Biochemist: The target is an ATP-binding protein with this sequence: MESEVGALSLRAMGWARSFSVHRGAREARRWSLEHLDALKWTAQAPDTVHSILLTVSELVTNAHVHAGSTAQLVLTWDGRCLHVSVADSDPFLPAPGEAGTGATSGRGLAIVDALADDWDAHAFHGGKTITACFHPTDGPSPHITHGSGGWREPGR

The starting binder is a nanobody, numbered sequentially rather than by an antibody scheme: QVQLQESGGGLVQAGGSLRLSCAASGTILSSALSGWYRQAPGKEREFVAAIGSKGKKIYADSVKGRFTISRDNAKNTVYLQMNSLKPEDTAVYYCAVEEVDLEPVTVRDYWGQGTQVTVSS

The predicted pose of the binder on its target:
């Protein structure tokens, strides 16, 4: 039996770009979609792509409007999750349960919390980073869920 | 073309319950982010609850344990079950839906007209 499709190493793919307050969240969404289209699974998971783009929009808007800061956006695909990270220059961390206390939207991190599979925020001296994680789909398809170890990554 | 119609508001005594409904047309709620917001007189609109396309539910701290959001995909309707109501829950409650278009990439926000909830002491 071909026990494995070669000796695959899990490699992260990542893209990073700064978005100044003059560029707005629309440019960040466009840039994000261009890179998401490079991933194999995104055509099969349009709801997840929509959730990622909404999250990008909210986090970049939060940096621009609330923090008055350039947004440092990083997308990372690690073979299991798509990570969206936005760093800004405001070190104030949102507390758990303060969803909806964002600056102008009133929906900020509540949106991220509702859309992402997980998220966290990490402060540092010069600001903070908010990172959200998205699995391609919520669960395994019956057509691809069977097999012992060694066949395609089983769904969760 | 997207329309959101809230219903279920009214006057209720403290400790009582109400169930709000938001029926949507012109969009598919299971592919969007849906939520409830409220605005008391003289205050800013504040978040109450949201439900994502994957069904994850999020609540403001002030309503956790008392309010439950849910979605019926067959009826394209999102609900807010409000229990143990307090006078400070008095507000106009708005349904909101956020979705993304891909051509061009645009986030669109839709809001209902609001339904009044009044909780008497």
């Amino acid at each position: 039996m071909e026990s494995e499709v070669g000796a695959l190493s899990l490699r992260a793919m990542g893209w990073a770009r700064s978005f100044s307050v003059h560029r707005g969240a629309r440019e960040a969404r466009r840039w994000s979609l261009e890179h998401l289209d490079a991933l194999k699974w995104t055509a099969q998971a349009p709801d997840t792509v929509h959730s990622i783009l909404l999250t990008v929009s909210e986090l970049v808007t939060n940096a621009h409007v609330h923090a008055g800061s350039t947004a440092q956006l990083v997308l990372t695909w690690d073979g299991r999750c798509l990570h969206v990270s936005v760093a800004d220059s405001d070190p104030f961390l949102p507390a758990p349960g303060e969803a909806g206390t964002g600056a102008t939207s009133g929906r900020g991190l509540a949106i991220v919390d509702a859309l992402a599979d997980d998220w966290d925020a990490h402060a540092f001296h010069g600001g903070k980073t908010i990172t959200a994680c998205f699995h391609p789909t919520d669960g395994p398809s019956p057509h691809i869920t069977h097999g012992s170890g060694g066949w395609r990554e089983p769904g969760r | 073309q997207v329309q959101l119609q809230e219903s279920g508001g009214g006057l209720v005594q403290a400790g009582g319950s109400l169930r709000l409904s938001c029926a949507a047309s012109g969009t598919i709620l299971s592919s969007a982010l849906s939520g409830w917001y409220r605005q008391a007189p003289g205050k800013e609109r504040e978040f109450v609850a949201a439900i994502g396309s994957k069904g994850k539910k999020i609540y403001a701290d002030s309503v956790k344990g008392r309010f439950t959001i849910s979605r019926d995909n067959a009826k394209n309707t999102v609900y807010l079950q409000m229990n143990s109501l307090k006078p400070e829950d008095t507000a106009v409650y708005y349904c909101a839906v956020e979705e993304v278009d891909l051509e061009p990439v645009t986030v669109r926000d839709y809001w209902g007209q609001g339904t009044q909830v009044t909780v008497s002491s």

How does it sit?

Structural biologist: The complexes are modeled, so every structure and binding outcome here is a prediction, not a measurement. The nanobody lies mostly against helices. In CDR1, its Leu33 rests on target Ile111 and Leu115. In CDR2, Lys54 and Lys56 form salt bridges with target Asp117 and Asp113. CDR3 lays Val100, Leu102, Val105 and Val107 across target Arg29, Leu33, His50, Leu53 and Leu54, while binder Tyr37, Glu98 and Asp109 meet target Arg107.

Biochemist: What happens in the first trial, with G52H and L102M in the binder?

Structural biologist: Gly52 grazes target Ala114 and Leu115, and Leu102 leans on target His50. Predicted binding is far weaker, and no reliable pose emerges. Histidine may not fit where glycine sits, but either replacement could be responsible.

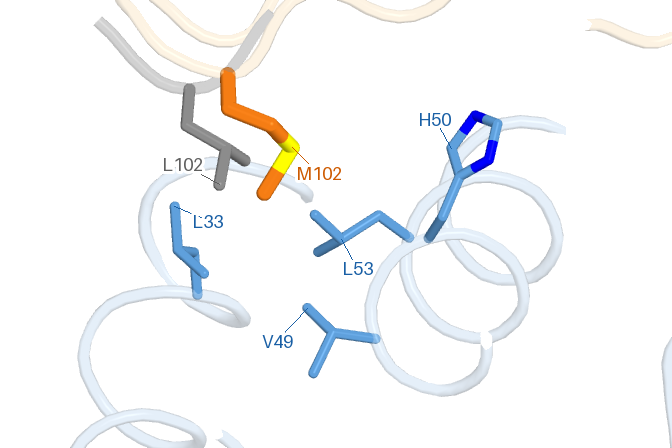
L102M is shown near target Leu33, Val49, His50 and Leu53, with the old side chain gray, the new one orange and target residues blue. Dashes in these pictures mark polar contacts in a single prediction; the text goes by what most predictions agree on, which may be fewer bonds.

Biochemist: What about L33I with K54D?

Structural biologist: Binder Leu33 contacts target Ile111 and Leu115, while Lys54 bonds to target Asp117 and the His135 backbone. The pair ranks far worse, with no dependable pose. An acid facing target Asp117 is probably repelled, and isoleucine's different branching may add to the cost.

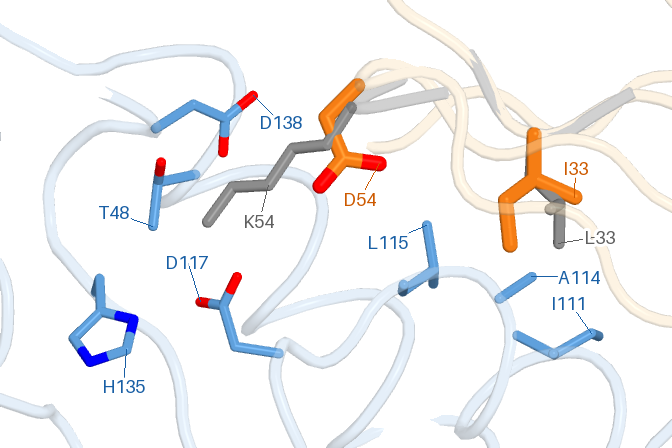
K54D and L33I are laid onto the earlier pose, near target Ile111, Leu115, Asp117 and His135.

Biochemist: And P104D?

Structural biologist: Pro104, in CDR3, only brushes target Arg26. Predicted affinity is far higher, making this the current lead. Asp104 forms a backbone hydrogen bond to that arginine, and binder Val105 now packs against it too. Binder Tyr37 and Val100 gain hydrogen bonds to target Arg107 and His50, respectively. Removing proline's rigid ring may let the loop settle.

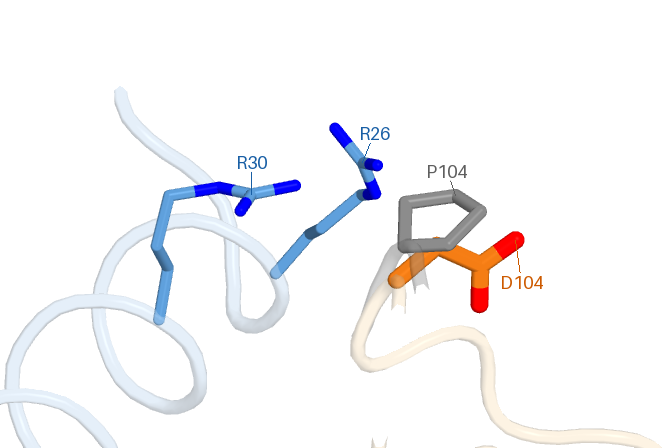
P104D is shown beside target Arg26 and Arg30.

Biochemist: How do A32H and D109T fare on that design?

Structural biologist: Ala32 scarcely reaches target His50, and Asp109 forms a salt bridge with target Arg107. This ranks better, so both are kept. His32 lies against target His50, while Thr109 has no lasting contact. Binder Lys56 gains a bond to the target Asp117 backbone, and binder Ile58 reaches target Ile111. The added contacts may outweigh the lost bridge and some lost packing, though neither replacement is tested alone.

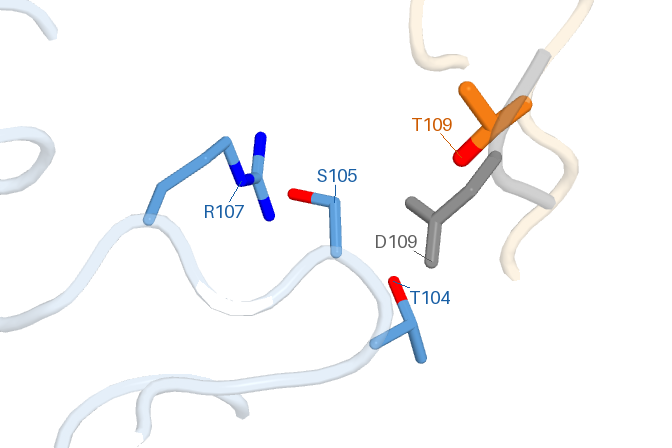
D109T is shown near target Thr104, Ser105 and Arg107.

Biochemist: What comes of H32S with D104P?

Structural biologist: His32 rests on target His50, and Asp104 has its backbone bond to target Arg26. Predicted binding is far weaker than the current lead's. Both interactions go, the pose shifts, and binder Val100 loses its bond to target His50. That fits proline constraining the loop, though serine may contribute.

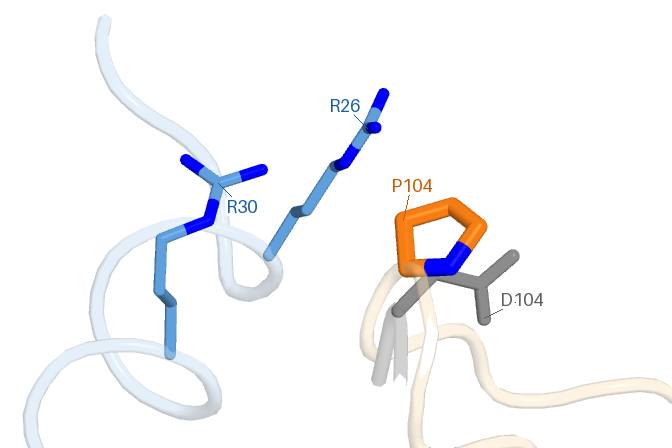
D104P is shown beside target Arg26 and Arg30.

Biochemist: And S31D with V105F?

Structural biologist: Ser31 hydrogen-bonds to target Asp47 and His50. Val105 sits among target Arg26, Arg29, Arg30 and Leu33, with a backbone bond to Arg29. The ranking hardly moves, so the current lead stays. Asp31 touches target Asp47 without serine's bonds, while Phe105 keeps the backbone bond and most of the packing, suggesting room for a ring.

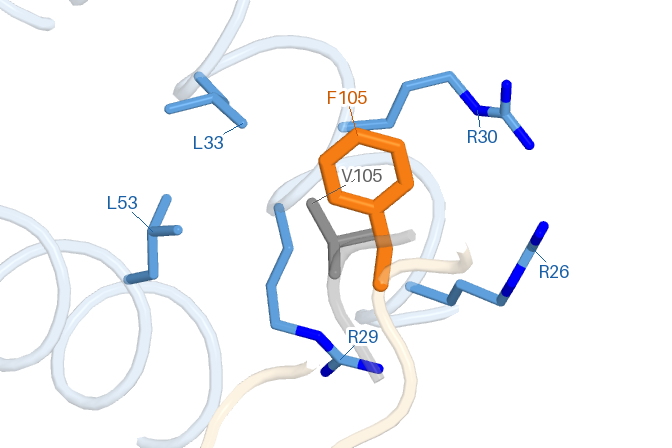
V105F is shown among target Arg26, Arg29, Arg30 and Leu33.

Biochemist: What does E103T do?

Structural biologist: Glu103 only skims target Arg30. Predicted affinity is about the same, and the replacement is not kept. Thr103 makes no persistent contact, so this side chain probably contributes little.

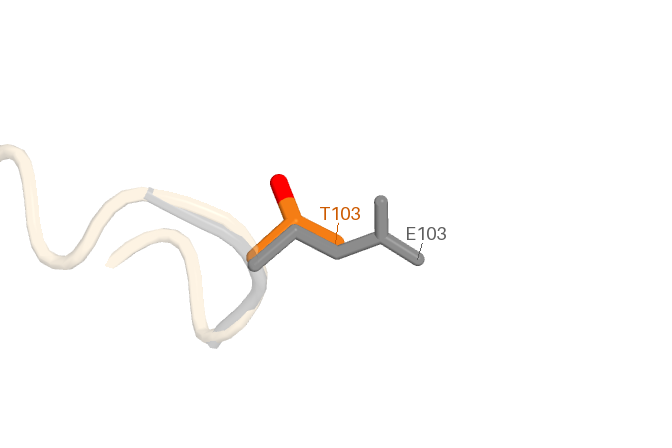
E103T is shown with no target residue close enough to draw.

Biochemist: How about S30R with V105Y?

Structural biologist: Ser30 grazes target Asp47, and Val105 occupies its patch around target Arg29. The variant ranks level with the current lead, which stays. Binder Arg30 still only grazes the acid, and Tyr105 retains the backbone bond and contacts with target Arg26, Arg30 and Leu33. Larger side chains seem to add little here.

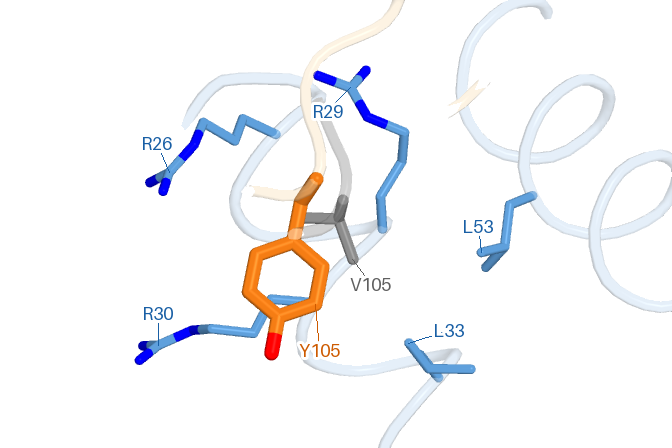
V105Y is shown among target Arg26, Arg29, Arg30 and Leu33.

Biochemist: What about K54D by itself?

Structural biologist: Lys54 pairs with target Asp117 and hydrogen-bonds to the target His135 backbone. Predicted binding is weaker. Asp54 loses both interactions and puts a negative charge beside the target's acid. Because the replacement is isolated, it supports a preference for positive charge here.

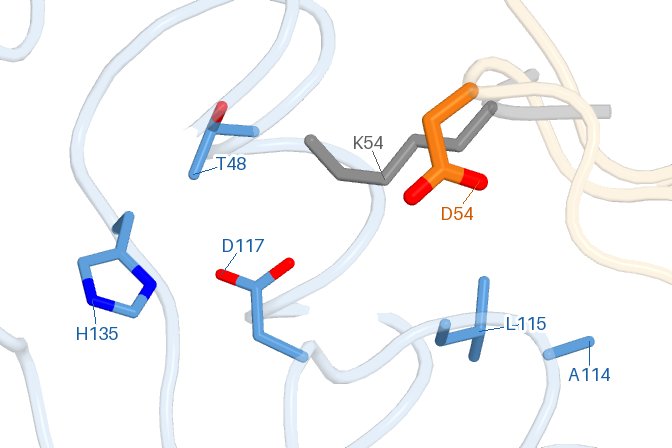
K54D is shown near target Thr48, Asp117 and His135.

Biochemist: And H32D with V105G?

Structural biologist: His32 contacts target His50, while Val105 covers target Arg26, Arg29, Arg30 and Leu33. This trial ranks worse. Asp32 has no stable contact, Gly105 retains only the backbone bond, and binder Asp104 loses its bond to target Arg26. Lost packing at either site, or a floppier loop, could explain it.

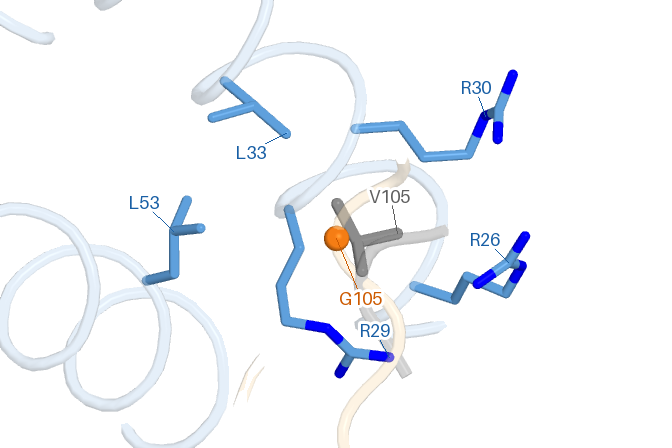
V105G is shown among target Arg26, Arg29, Arg30 and Leu33.

Biochemist: What follows from S31T with S53R?

Structural biologist: Ser31 hydrogen-bonds to target Asp47 and His50, and Ser53 to target Ser51. Predicted affinity is lower. Thr31 merely rests on target Asp47. Arg53 gains a hydrogen bond to target Thr48 and a salt bridge with target Asp138, but the serines' bonds disappear and the pose shifts. Accommodating the extra bulk may cost more than the new bonds return.

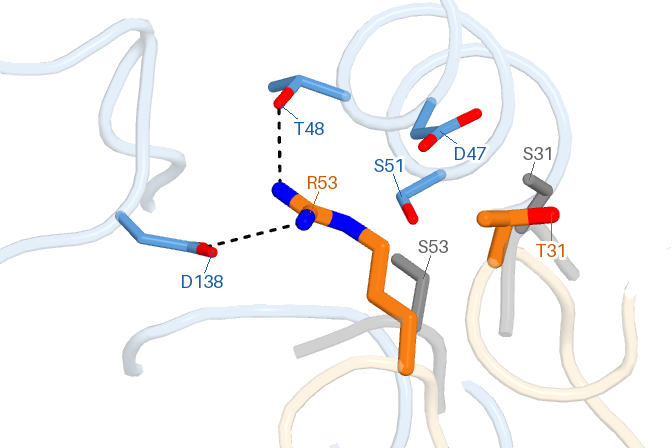
S53R and S31T are shown near target Asp47, Thr48, Ser51 and Asp138.

Biochemist: How does L33N compare?

Structural biologist: Binder Leu33 sits on target Ile111 and Leu115. With asparagine, predicted binding is weaker. Only the Leu115 contact survives there, and binder Lys56 loses bonds to the target backbone at Ala116 and Asp117. A polar amide is probably a poor match for this greasy patch.

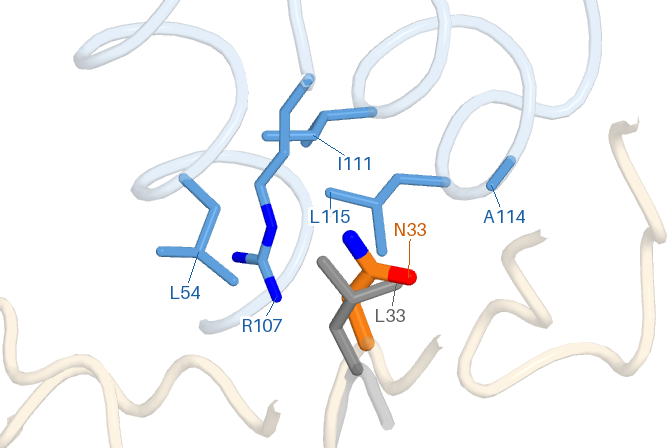
L33N is shown near target Leu54, Ile111 and Leu115.

Biochemist: And S31E?

Structural biologist: Ser31 has those hydrogen bonds to target Asp47 and His50. Predicted affinity is essentially unchanged, and serine stays. Glu31 only brushes both residues, but binder His32 gains a hydrogen bond to target His50, which may compensate.

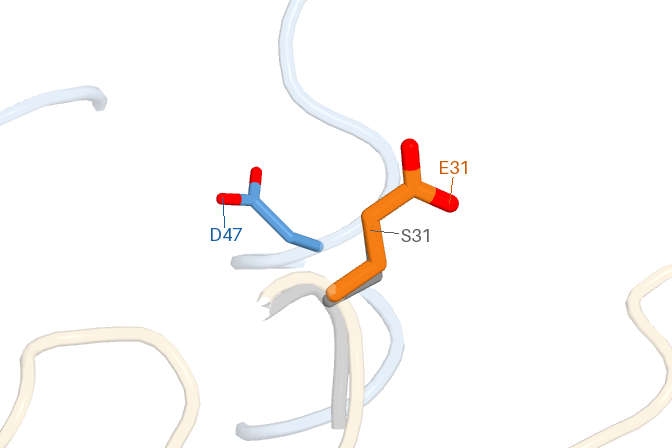
S31E is shown beside target Asp47.

Biochemist: What happens with I58S and E98D?

Structural biologist: Ile58 lies on target Ala110, Ile111, Asp113 and Ala114. Glu98 touches target Leu54 and pairs with target Arg107, but sits near target Glu58. The variant ranks better and becomes the current lead. Ser58 hydrogen-bonds to the target Ala110 backbone, while the shorter Asp98 keeps the packing and salt bridge without the close like charge. The new bond, reduced repulsion or both could account for the gain.

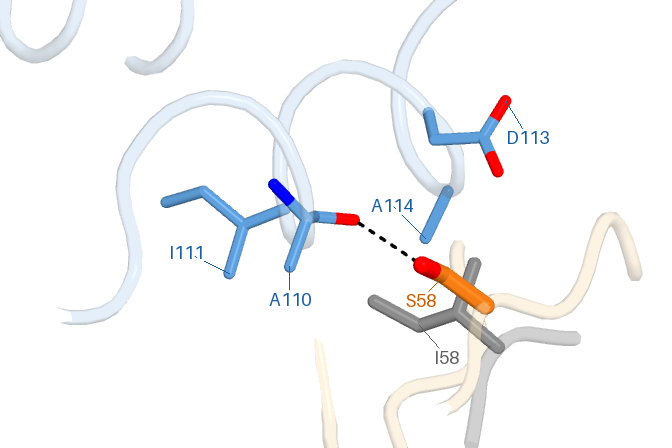
I58S is shown against target Ala110, Ile111, Asp113 and Ala114.

Biochemist: From there, what about S58I with D104P?

Structural biologist: Ser58 bonds to target Ala110, and Asp104 to target Arg26. Predicted binding is weaker. Ile58 still touches target Asp113 and Ala114, but both hydrogen bonds vanish, along with binder Val100's bond to target His50. Proline again looks unfavorable, so this cannot establish what serine alone is worth.

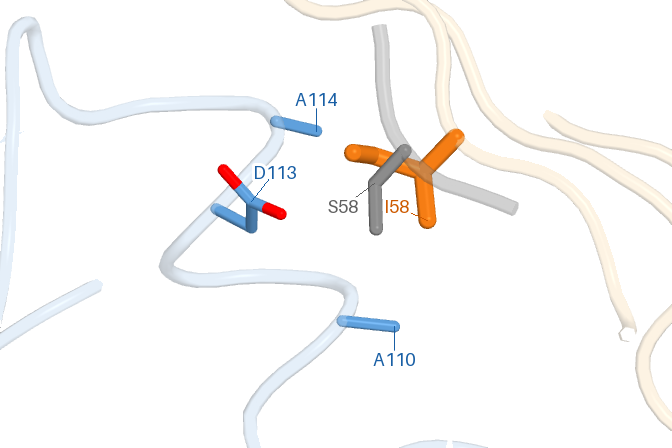
S58I is shown against target Ala110, Asp113 and Ala114.

Biochemist: And G55V with S58Q?

Structural biologist: Gly55 has no regular target contact, whereas Ser58 bonds to target Ala110 and touches target Asp113 and Ala114. Predicted affinity comes out lower. Val55 just reaches target Pro140, and Gln58 rests on target Ala110 and Asp113 without the hydrogen bond. That loss may matter, or valine may strain CDR2.

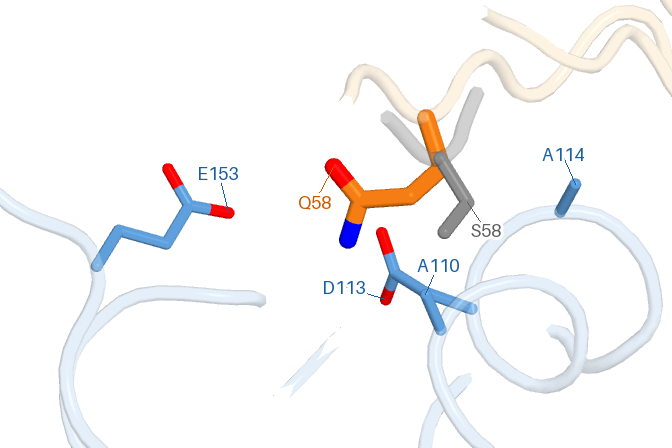
S58Q is shown near target Ala110, Asp113, Ala114 and Glu153.

Biochemist: How do E103L and D104N fare?

Structural biologist: Glu103 skims target Arg30, and Asp104 makes its backbone bond to target Arg26. Predicted binding is much the same, and neither is kept. Leu103 finds no steady partner, while neutral Asn104 preserves the bond. This suggests that the backbone at binder position 104 matters more than its charge.

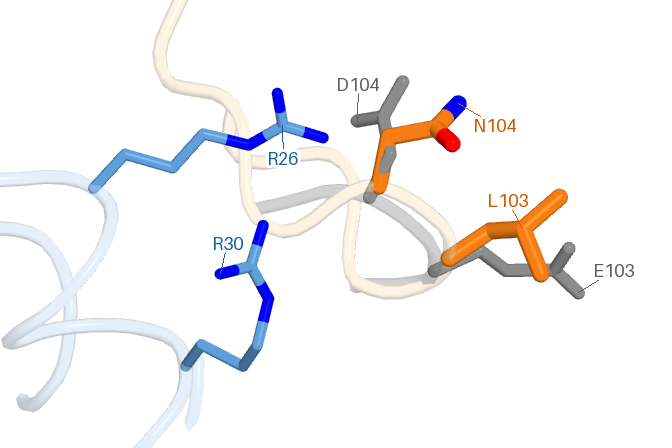
D104N and E103L are shown near target Arg26 and Arg30.

Biochemist: What about E99I?

Structural biologist: Glu99 has no sustained contact with the target. The design ranks about the same, so glutamate stays. Ile99 has no such contact either, which probably explains the indifference.

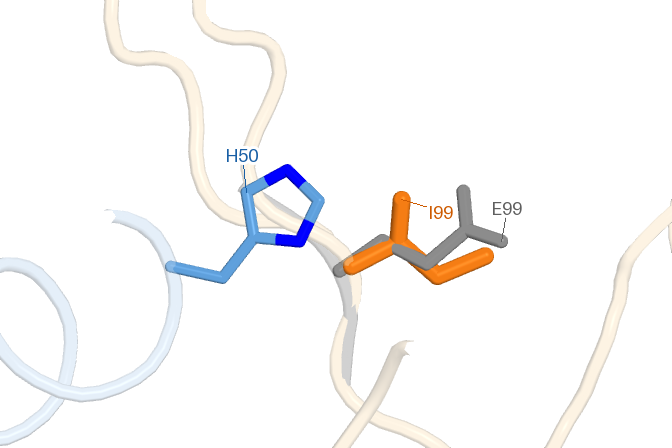
E99I is shown near target His50.

Biochemist: Which design is best overall?

Structural biologist: The one carrying A32H, I58S, E98D, P104D and D109T. It ranks far better than the start, and its interface is predicted with confidence: QVQLQESGGGLVQAGGSLRLSCAASGTILSSHLSGWYRQAPGKEREFVAAIGSKGKKSYADSVKGRFTISRDNAKNTVYLQMNSLKPEDTAVYYCAVDEVDLEDVTVRTYWGQGTQVTVSS

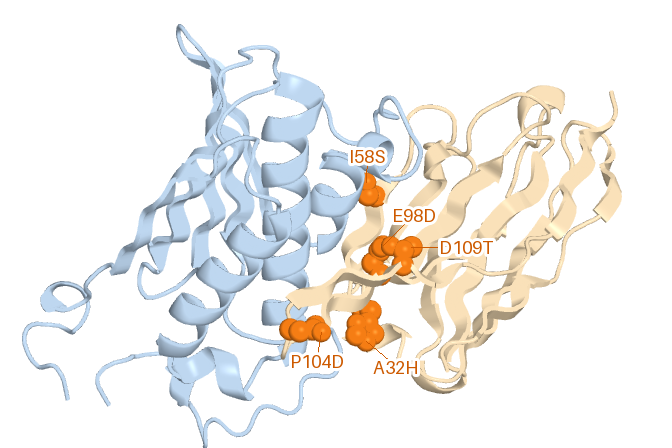
The final complex is shown with the target pale blue, the binder pale orange and side chains that differ from the start as orange spheres.

Biochemist: So what does this target want from a binder?

Structural biologist: The predictions favor a hydrophobic center, with binder Leu33 on target Leu54, Ile111 and Leu115, and binder Val100, Leu102 and Val107 extending the packing. Binder position 105 accepts valine or an aromatic ring. Around that center they favor complementary charge: binder Lys54 and Lys56 facing target Asp117 and Asp113, and binder Asp98, alongside Tyr37, at target Arg107.

They also favor backbone hydrogen bonding, with aspartate or asparagine at binder position 104 for target Arg26, and possibly a small serine at 58 for target Ala110. Binder His32, Ser58, Asp98 and Thr109 arrive in pairs, so their individual worth is uncertain.

In the binder, the predictions argue against proline at 104, an acid at 54 and a polar residue at 33. Less certainly, they disfavor glycine at 105 and added bulk at 52, 53 or 55. The replacements tried at 99 and 103 make little predicted difference.